Substitutions in a minibinder against Ignicoccus hospitalis endonuclease V

The binder covers an exposed strand of endonuclease V from Ignicoccus hospitalis, along with parts of two nearby helices and the target's C-terminal tail. The surface mixes aromatic and aliphatic side chains with lysines. The 79-residue binder pairs its first strand with the target's strand and rests its second helix near the tail.

Target sequence: MTFDRRRASELQRKLSELVKEEDCFDPEAVEAVGGLDVSYKGDVGVSALSLIDYKTLRPLKHYYVVARVPIPYVPGFLAFREAPLHLTLIKKVKGYDLLLVDGHGRTHPRGLGIASHVGVTSGVPTVGVAKRRLVGEEERCGERECLVHEGKVVAYVIRRGKQKLYVSVGHCVSLETAYQIVKRLTVRRLPEPIAWADRISRSLARSLQLP

Starting binder: GDLYELEAELDGTAEIDVTQSDKKKLKKFQDRTEKFARKLFKEEFPGATLTRTKKGLRIKINSAKDARDLLKQLVEFNE

Structure prediction before any mutation:
């Protein structure tokens, strides 16, 4: 398998120009939010989409995709490993107003983390939710903690105990709306859509006994 | 098969679609995998049903937990 970093970077820069950081939906009319996460067993990836009722915070449905992922993990290029799995689910599953994606959105060296990648290529509103910082420096933004990168606020931080969540725009959502939605959905350590997607993708991946 | 999809209601039924993208391998995949799956239905997943599709196989089952267990075994059987 061959991974061309130069071509990948060029594609990321081109797609980054297509990201919209504005709400392409009515934030007051949100009824369902999906969450996306991937877990691996060797080179087999298990991607999950969990559909959560926004009002009750209860899961509605879960969807899984299992497939071989031939591209190795390369920092800064995670999207090329995971996007095919996520896009398969996004193409098949409807009924959400936006998706929370485990990983970065605009908080990426080329402004196109996994959340932005899948959002712009599918046209679906997306938010990145990451547990670790990739770019930017933490600062105080009034009563909130934020990440600033190249003079721009690119994320807000949600703290839950020892865990930090970095909330960033993926596509077709404003940063303020992304923050408010993730905050509402974060009961314990993770926002419910991602908490479910993480749990079910990891459970299945760990159970696989592959040669 | 090269793509496994599972849709599950929280407390309800579930559906598995398995895709074999290589058309030259499709019939052999369907024959082998259906035989394996129907043995599992008899032994472990009573009430599960299977149909052949243009791209592979579709399985319906009445339990999300059973669907996950069945999916695991299908992946392991086909690698």
């Amino acid at each position: 398998m061959t991974f061309d970093r130069r071509r990948a970077s060029e594609l990321q820069r081109k797609l980054s120009e297509l990201v919209k950081e504005e709400d392409c939906f009515d934030p007051e009319a949100v009824e369902a939010v999906g969450g996306l996460d991937v877990s691996y067993k060797g080179d087999v990836g298990v991607s999950a989409l969990s559909l959560i009722d926004y009002k009750t915070l209860r899961p509605l449905k879960h969807y899984y995709v299992v497939a071989r992922v031939p591209i190795p993990y390369v920092p800064g290029f995670l999207a090329f490993r995971e996007a095919p799995l996520h896009l398969t689910l996004i193409k098949k599953v409807k009924g959400y107003d936006l998706l929370l994606v485990d990983g970065h959105g605009r908080t990426h060296p080329r402004g196109l983390g996994i959340a932005s990648h899948v959002g712009v290529t599918s046209g679906v509103p997306t938010v990145g939710v990451a547990k670790r910082r990739l770019v930017g420096e933490e600062e105080r933004c009034g009563e909130r903690e934020c990440l600033v990168h190249e003079g721009k606020v690119v994320a807000y931080v949600i703290r839950r105990g020892k865990q930090k969540l970095y909330v960033s725009v993926g596509h077709c959502v404003s940063l303020e709306t992304a923050y408010q939605i993730v905050k509402r959905l974060t009961v314990r350590r993770l926002p419910e859509p991602i908490a479910w997607a993480d749990r079910i993708s990891r459970s299945l991946a760990r159970s696989l006994q592959l040669p | 098969g090269d793509l496994y999809e599972l849709e599950a209601e929280l407390d309800g039924t579930a559906e598995i679609d398995v895709t074999q993208s290589d058309k030259k391998k499709l019939k052999k995949f369907q024959d082998r995998t259906e035989k394996f799956a129907r043995k599992l239905f008899k032994e472990e997943f009573p009430g599960a049903t299977l149909t052949r599709t243009k791209k592979g196989l579709r399985i319906k089952i009445n339990s999300a937990k059973d669907a996950r267990d069945l999916l695991k075994q299908l992946v392991e059987f086909n690698e």

All structures and outcomes are computed rather than measured, with each substitution's effect inferred from the predicted interface.

The first mutant, carrying L3I and E5F in the binder's first strand, has improved predicted binding. Glu5 forms a salt bridge with target Lys92, whereas Phe5 lies against target Tyr63, Val65, Leu89, Lys92 and Val93. Ile3 gives up the contact of Leu3 with target Thr88 and only grazes the target strand. Covering a largely hydrophobic patch with an aromatic ring is the likelier source of the gain, although the two substitutions are not separated here. Both are carried forward.

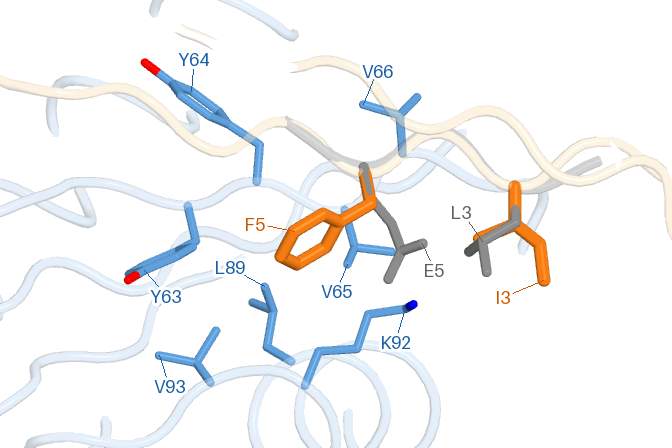
E5F and L3I near target Tyr63, Val65, Leu89 and Lys92, with old side chains in gray, new ones in orange and target residues in blue. These views use one predicted model apiece and draw its polar contacts as dashes; the description keeps to bonds found in a majority of the models.

The substitution E7K is predicted to destabilize binding. Binder Glu7 pairs with target Lys61 and rests on Tyr63. Lys7 still reaches the tyrosine but puts a positive charge beside Lys61, which probably turns attraction into repulsion. Glu7 is retained.

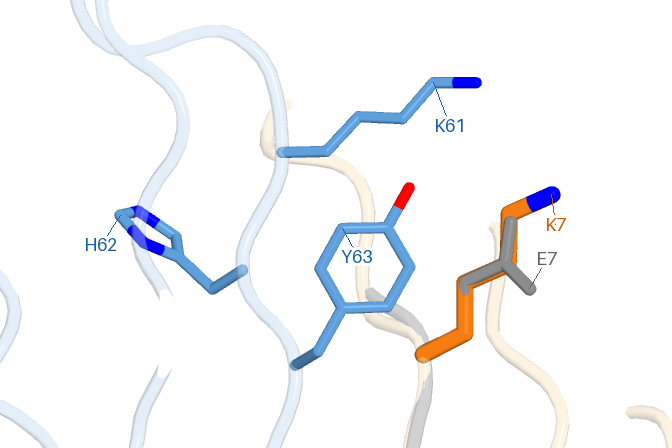
E7K beside target Lys61, His62 and Tyr63.

For E9D with V75S, the computed verdict is strongly unfavorable. Before the change, binder Glu9 forms a salt bridge with target Lys61, and Val75, in the second helix, sits against target Val66 and Leu208. The mutant cannot be placed reliably on the target, so its contacts are unknown. A shorter acid or a polar serine at a hydrophobic site could each contribute, and neither is kept.

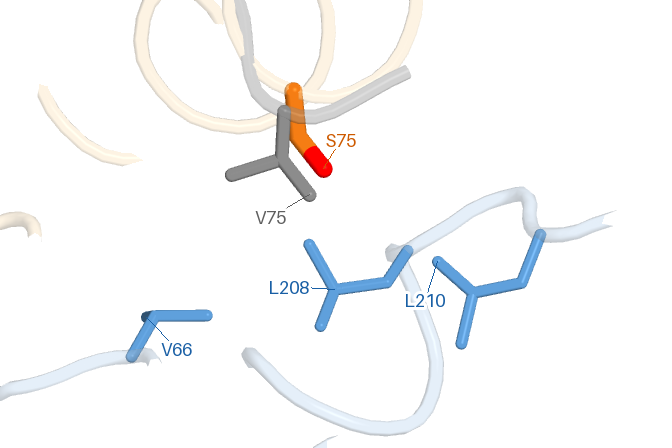
V75S with target Val66, Leu208 and Leu210.

Judged against the best design so far, K72R with E79A confers much better predicted binding. Arg72 in the second helix touches target Ser207 and Leu208, just as the lysine does. At the binder's C terminus, Ala79 loses the glutamate's salt bridge to target Arg68 and most of its contact with Leu210. These contacts do not explain so large a gain. Both substitutions are carried forward.

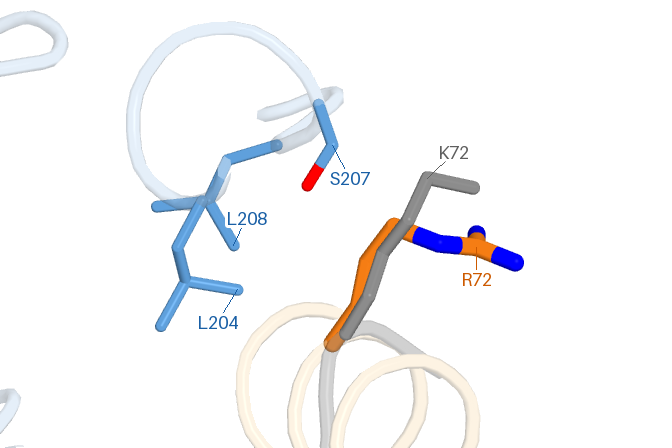
K72R near target Leu204, Ser207 and Leu208.

The mutant combining E9W and D17E is predicted to underperform the best design so far. Trp9 lies against target Lys61 but cannot replace the salt bridge of Glu9. In the binder's second strand, the longer Glu17 forms a salt bridge with target Lys92, which Asp17 scarcely reaches. The new charge pair may be worth less than the lost one, and the mutant is set aside.

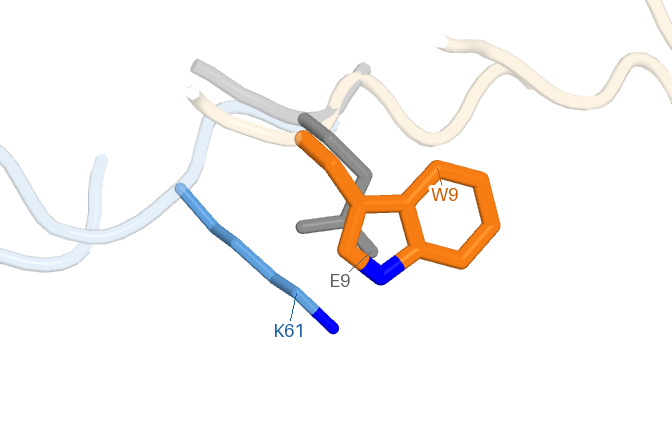
E9W beside target Lys61.

In modelled binding, the mutant with D2W and E7L is essentially unchanged. Binder Asp2 hardly meets the target, while Trp2 contacts target Ala67, Pro84, Leu85 and Thr88 and hydrogen-bonds to the backbone of Arg68. Leu7 lacks the salt bridge to target Lys61. The strand pairing also shifts: Leu7 bonds to the backbone of target Tyr64, and Phe5 replaces Tyr4 opposite target Val66. Gains and losses may cancel, and neither substitution is adopted.

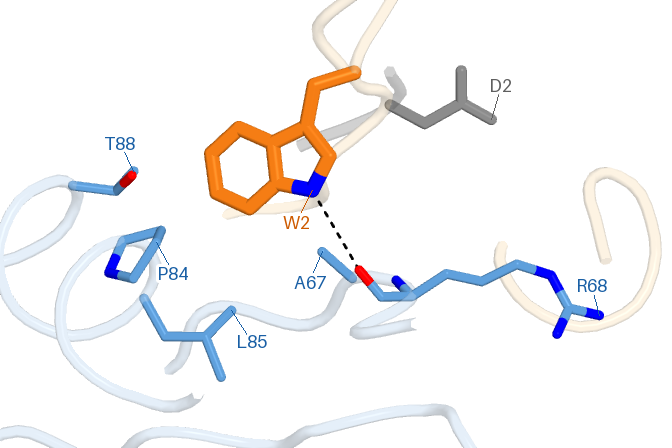
D2W with target Ala67, Arg68, Pro84, Leu85 and Thr88, the old binder superimposed on the new pose.

For L6M with A8I, the predicted effect is slightly favorable. The two positions keep their backbone hydrogen bonds to target Tyr64 and His62, respectively. Met6 rests on Tyr64 as Leu6 does, and Ile8 adds a contact with that tyrosine which the small alanine lacks. Fuller coverage of the ring may account for the small gain. Both are carried forward.

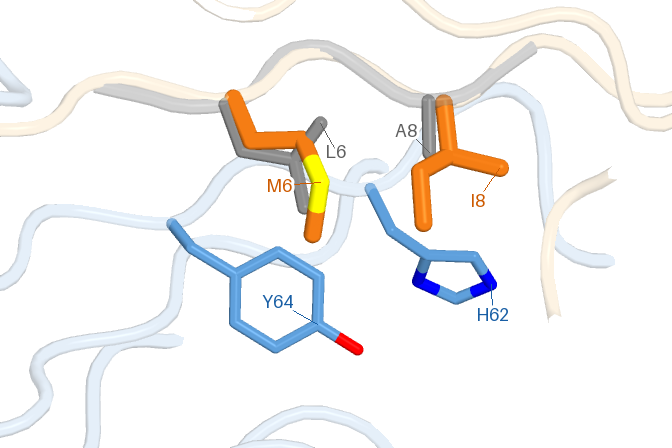
L6M and A8I with target His62 and Tyr64.

Together, Y4I and E7K are predicted to be strongly destabilizing for binding. Ile4 preserves the backbone hydrogen bond to target Val66 but loses the tyrosine's packing against it. Lys7 again sits close to target Lys61, and the salt bridge from binder Glu9 to that lysine also disappears. Lost packing plausibly adds to the charge penalty, and neither substitution is kept.

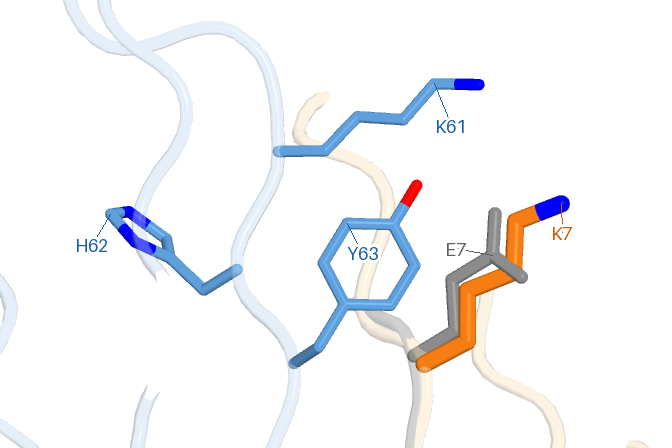
E7K near target Lys61, His62 and Tyr63.

Relative to the best design so far, Y4H alone greatly diminishes predicted binding. His4 maintains the backbone bond to target Val66, but its smaller, more polar ring no longer lies against the valine. This suggests that the tyrosine side chain supplies something that strand pairing alone cannot. Tyr4 stays.

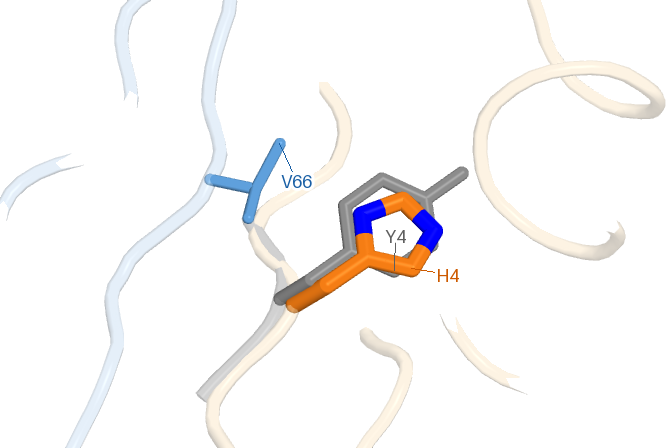
Y4H beside target Val66.

The D2I mutant is predicted to outperform the best design so far. Both the aspartate and the isoleucine merely brush target Val66 and Ala67, so local contacts offer no explanation. Elsewhere, binder Leu71 gains a contact with target Leu204, but that contact also appears in mutants that fare worse. Isoleucine favors strand conformations more than aspartate does and may steady the start of the first strand. It is carried forward.

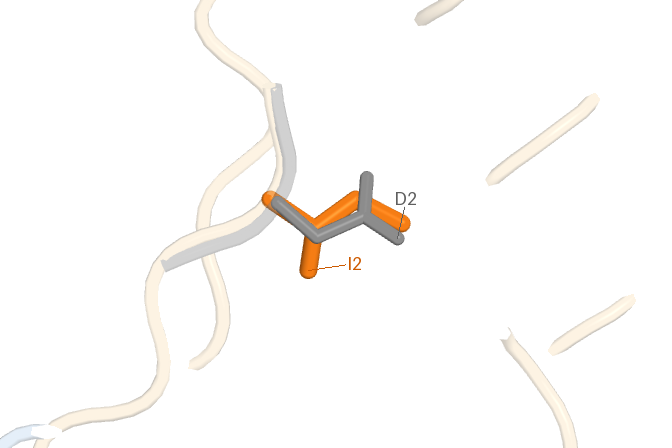
D2I, with no target residue close enough to be drawn.

Predicted binding is impaired in the mutant with I3Q and Y4H. Gln3 makes firmer contact with target Val65 than Ile3 does, but His4 again fails to pack against target Val66. Binder Ile8 and Arg68 also lose contact with target Tyr64. The direction agrees with that of Y4H alone, and the pair is dropped.

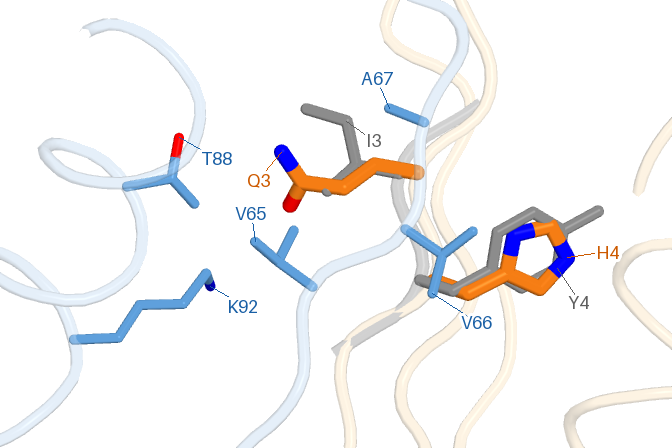
I3Q and Y4H with target Val65, Val66, Ala67, Thr88 and Lys92.

The combination of K23T and R68E is computed to be about neutral for binding. Position 23, in the binder's first helix, has no consistent target contact with either side chain. In the second helix, Glu68 preserves the arginine's contact with target Tyr64 and adds a hydrogen bond to it, with no evident net benefit. Neither substitution is adopted.

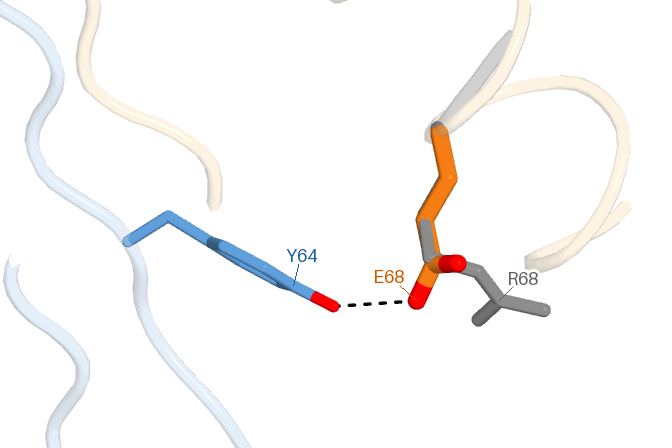
Binder R68E beside target Tyr64.

For F5E with M6I, the prediction is strongly unfavorable. Glu5 regains its salt bridge with target Lys92 and touches Thr88, but gives up the ring's contacts with Tyr63, Leu89 and Val93. Ile6 keeps the methionine's backbone bond and packing with target Tyr64. The loss therefore probably arises at position 5, in line with the first mutant, although a cost from Ile6 is not excluded. Phe5 and Met6 remain.

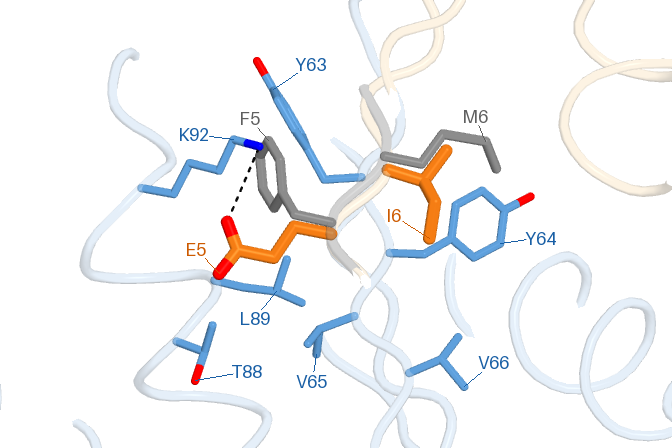
F5E and M6I near target Tyr63, Tyr64, Thr88, Leu89 and Lys92.

Compared with the best design so far, E9D with V75W gives slightly weaker predicted binding. Asp9 keeps the salt bridge to target Lys61 but not the packing. Trp75 retains the valine's contacts and extends to target Val44, Ala67 and Arg68, while binder Tyr4 loses its packing on target Val66, perhaps through crowding. Since E9D also accompanies V75S, the far milder loss here suggests that position 75 tolerates bulk better than a small polar group, though the backgrounds differ. The pair is not kept.

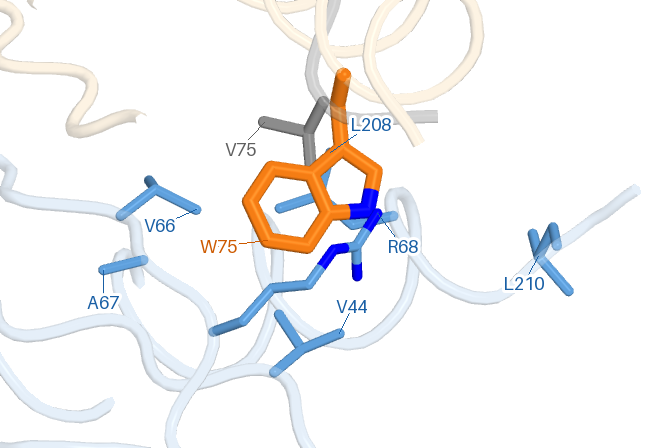
V75W with target Val44, Val66, Ala67, Arg68, Leu208 and Leu210.

The best design overall carries D2I, L3I, E5F, L6M, A8I, K72R and E79A. Its interface is modelled with confidence, and its predicted binding is far better than that of the starting binder.

Final binder: GIIYFMEIELDGTAEIDVTQSDKKKLKKFQDRTEKFARKLFKEEFPGATLTRTKKGLRIKINSAKDARDLLRQLVEFNA

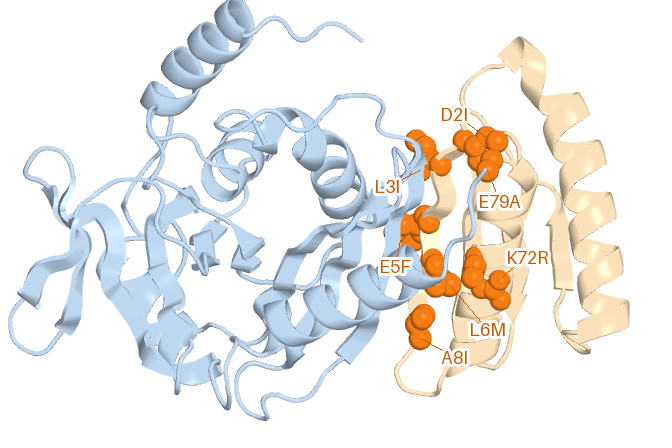
The final complex, with the target in pale blue, the binder in pale orange and side chains that differ from the start as orange spheres.

The predictions favor a binder strand whose positions 4, 6 and 8 hydrogen-bond to the backbone of target Val66, Tyr64 and His62. Along it, they favor tyrosine at 4 against target Val66, phenylalanine at 5 on the patch around target Tyr63, Leu89 and Val93, hydrophobic side chains at 6 and 8 over target Tyr64, and glutamates at 7 and 9 beside target Lys61. In the binder's second helix, a compact hydrophobic residue at 75 covers target Val66 and Leu208, while Leu71, Arg72 and Glu76 meet the target's C-terminal region. Ile2, and Ala79 together with Arg72, are also favored, for reasons the contacts leave open. The predictions argue against lysine at 7 and histidine at 4 and, on the less direct evidence of paired substitutions, against isoleucine at 4, glutamate at 5, loss of the acid at 9 and serine at 75.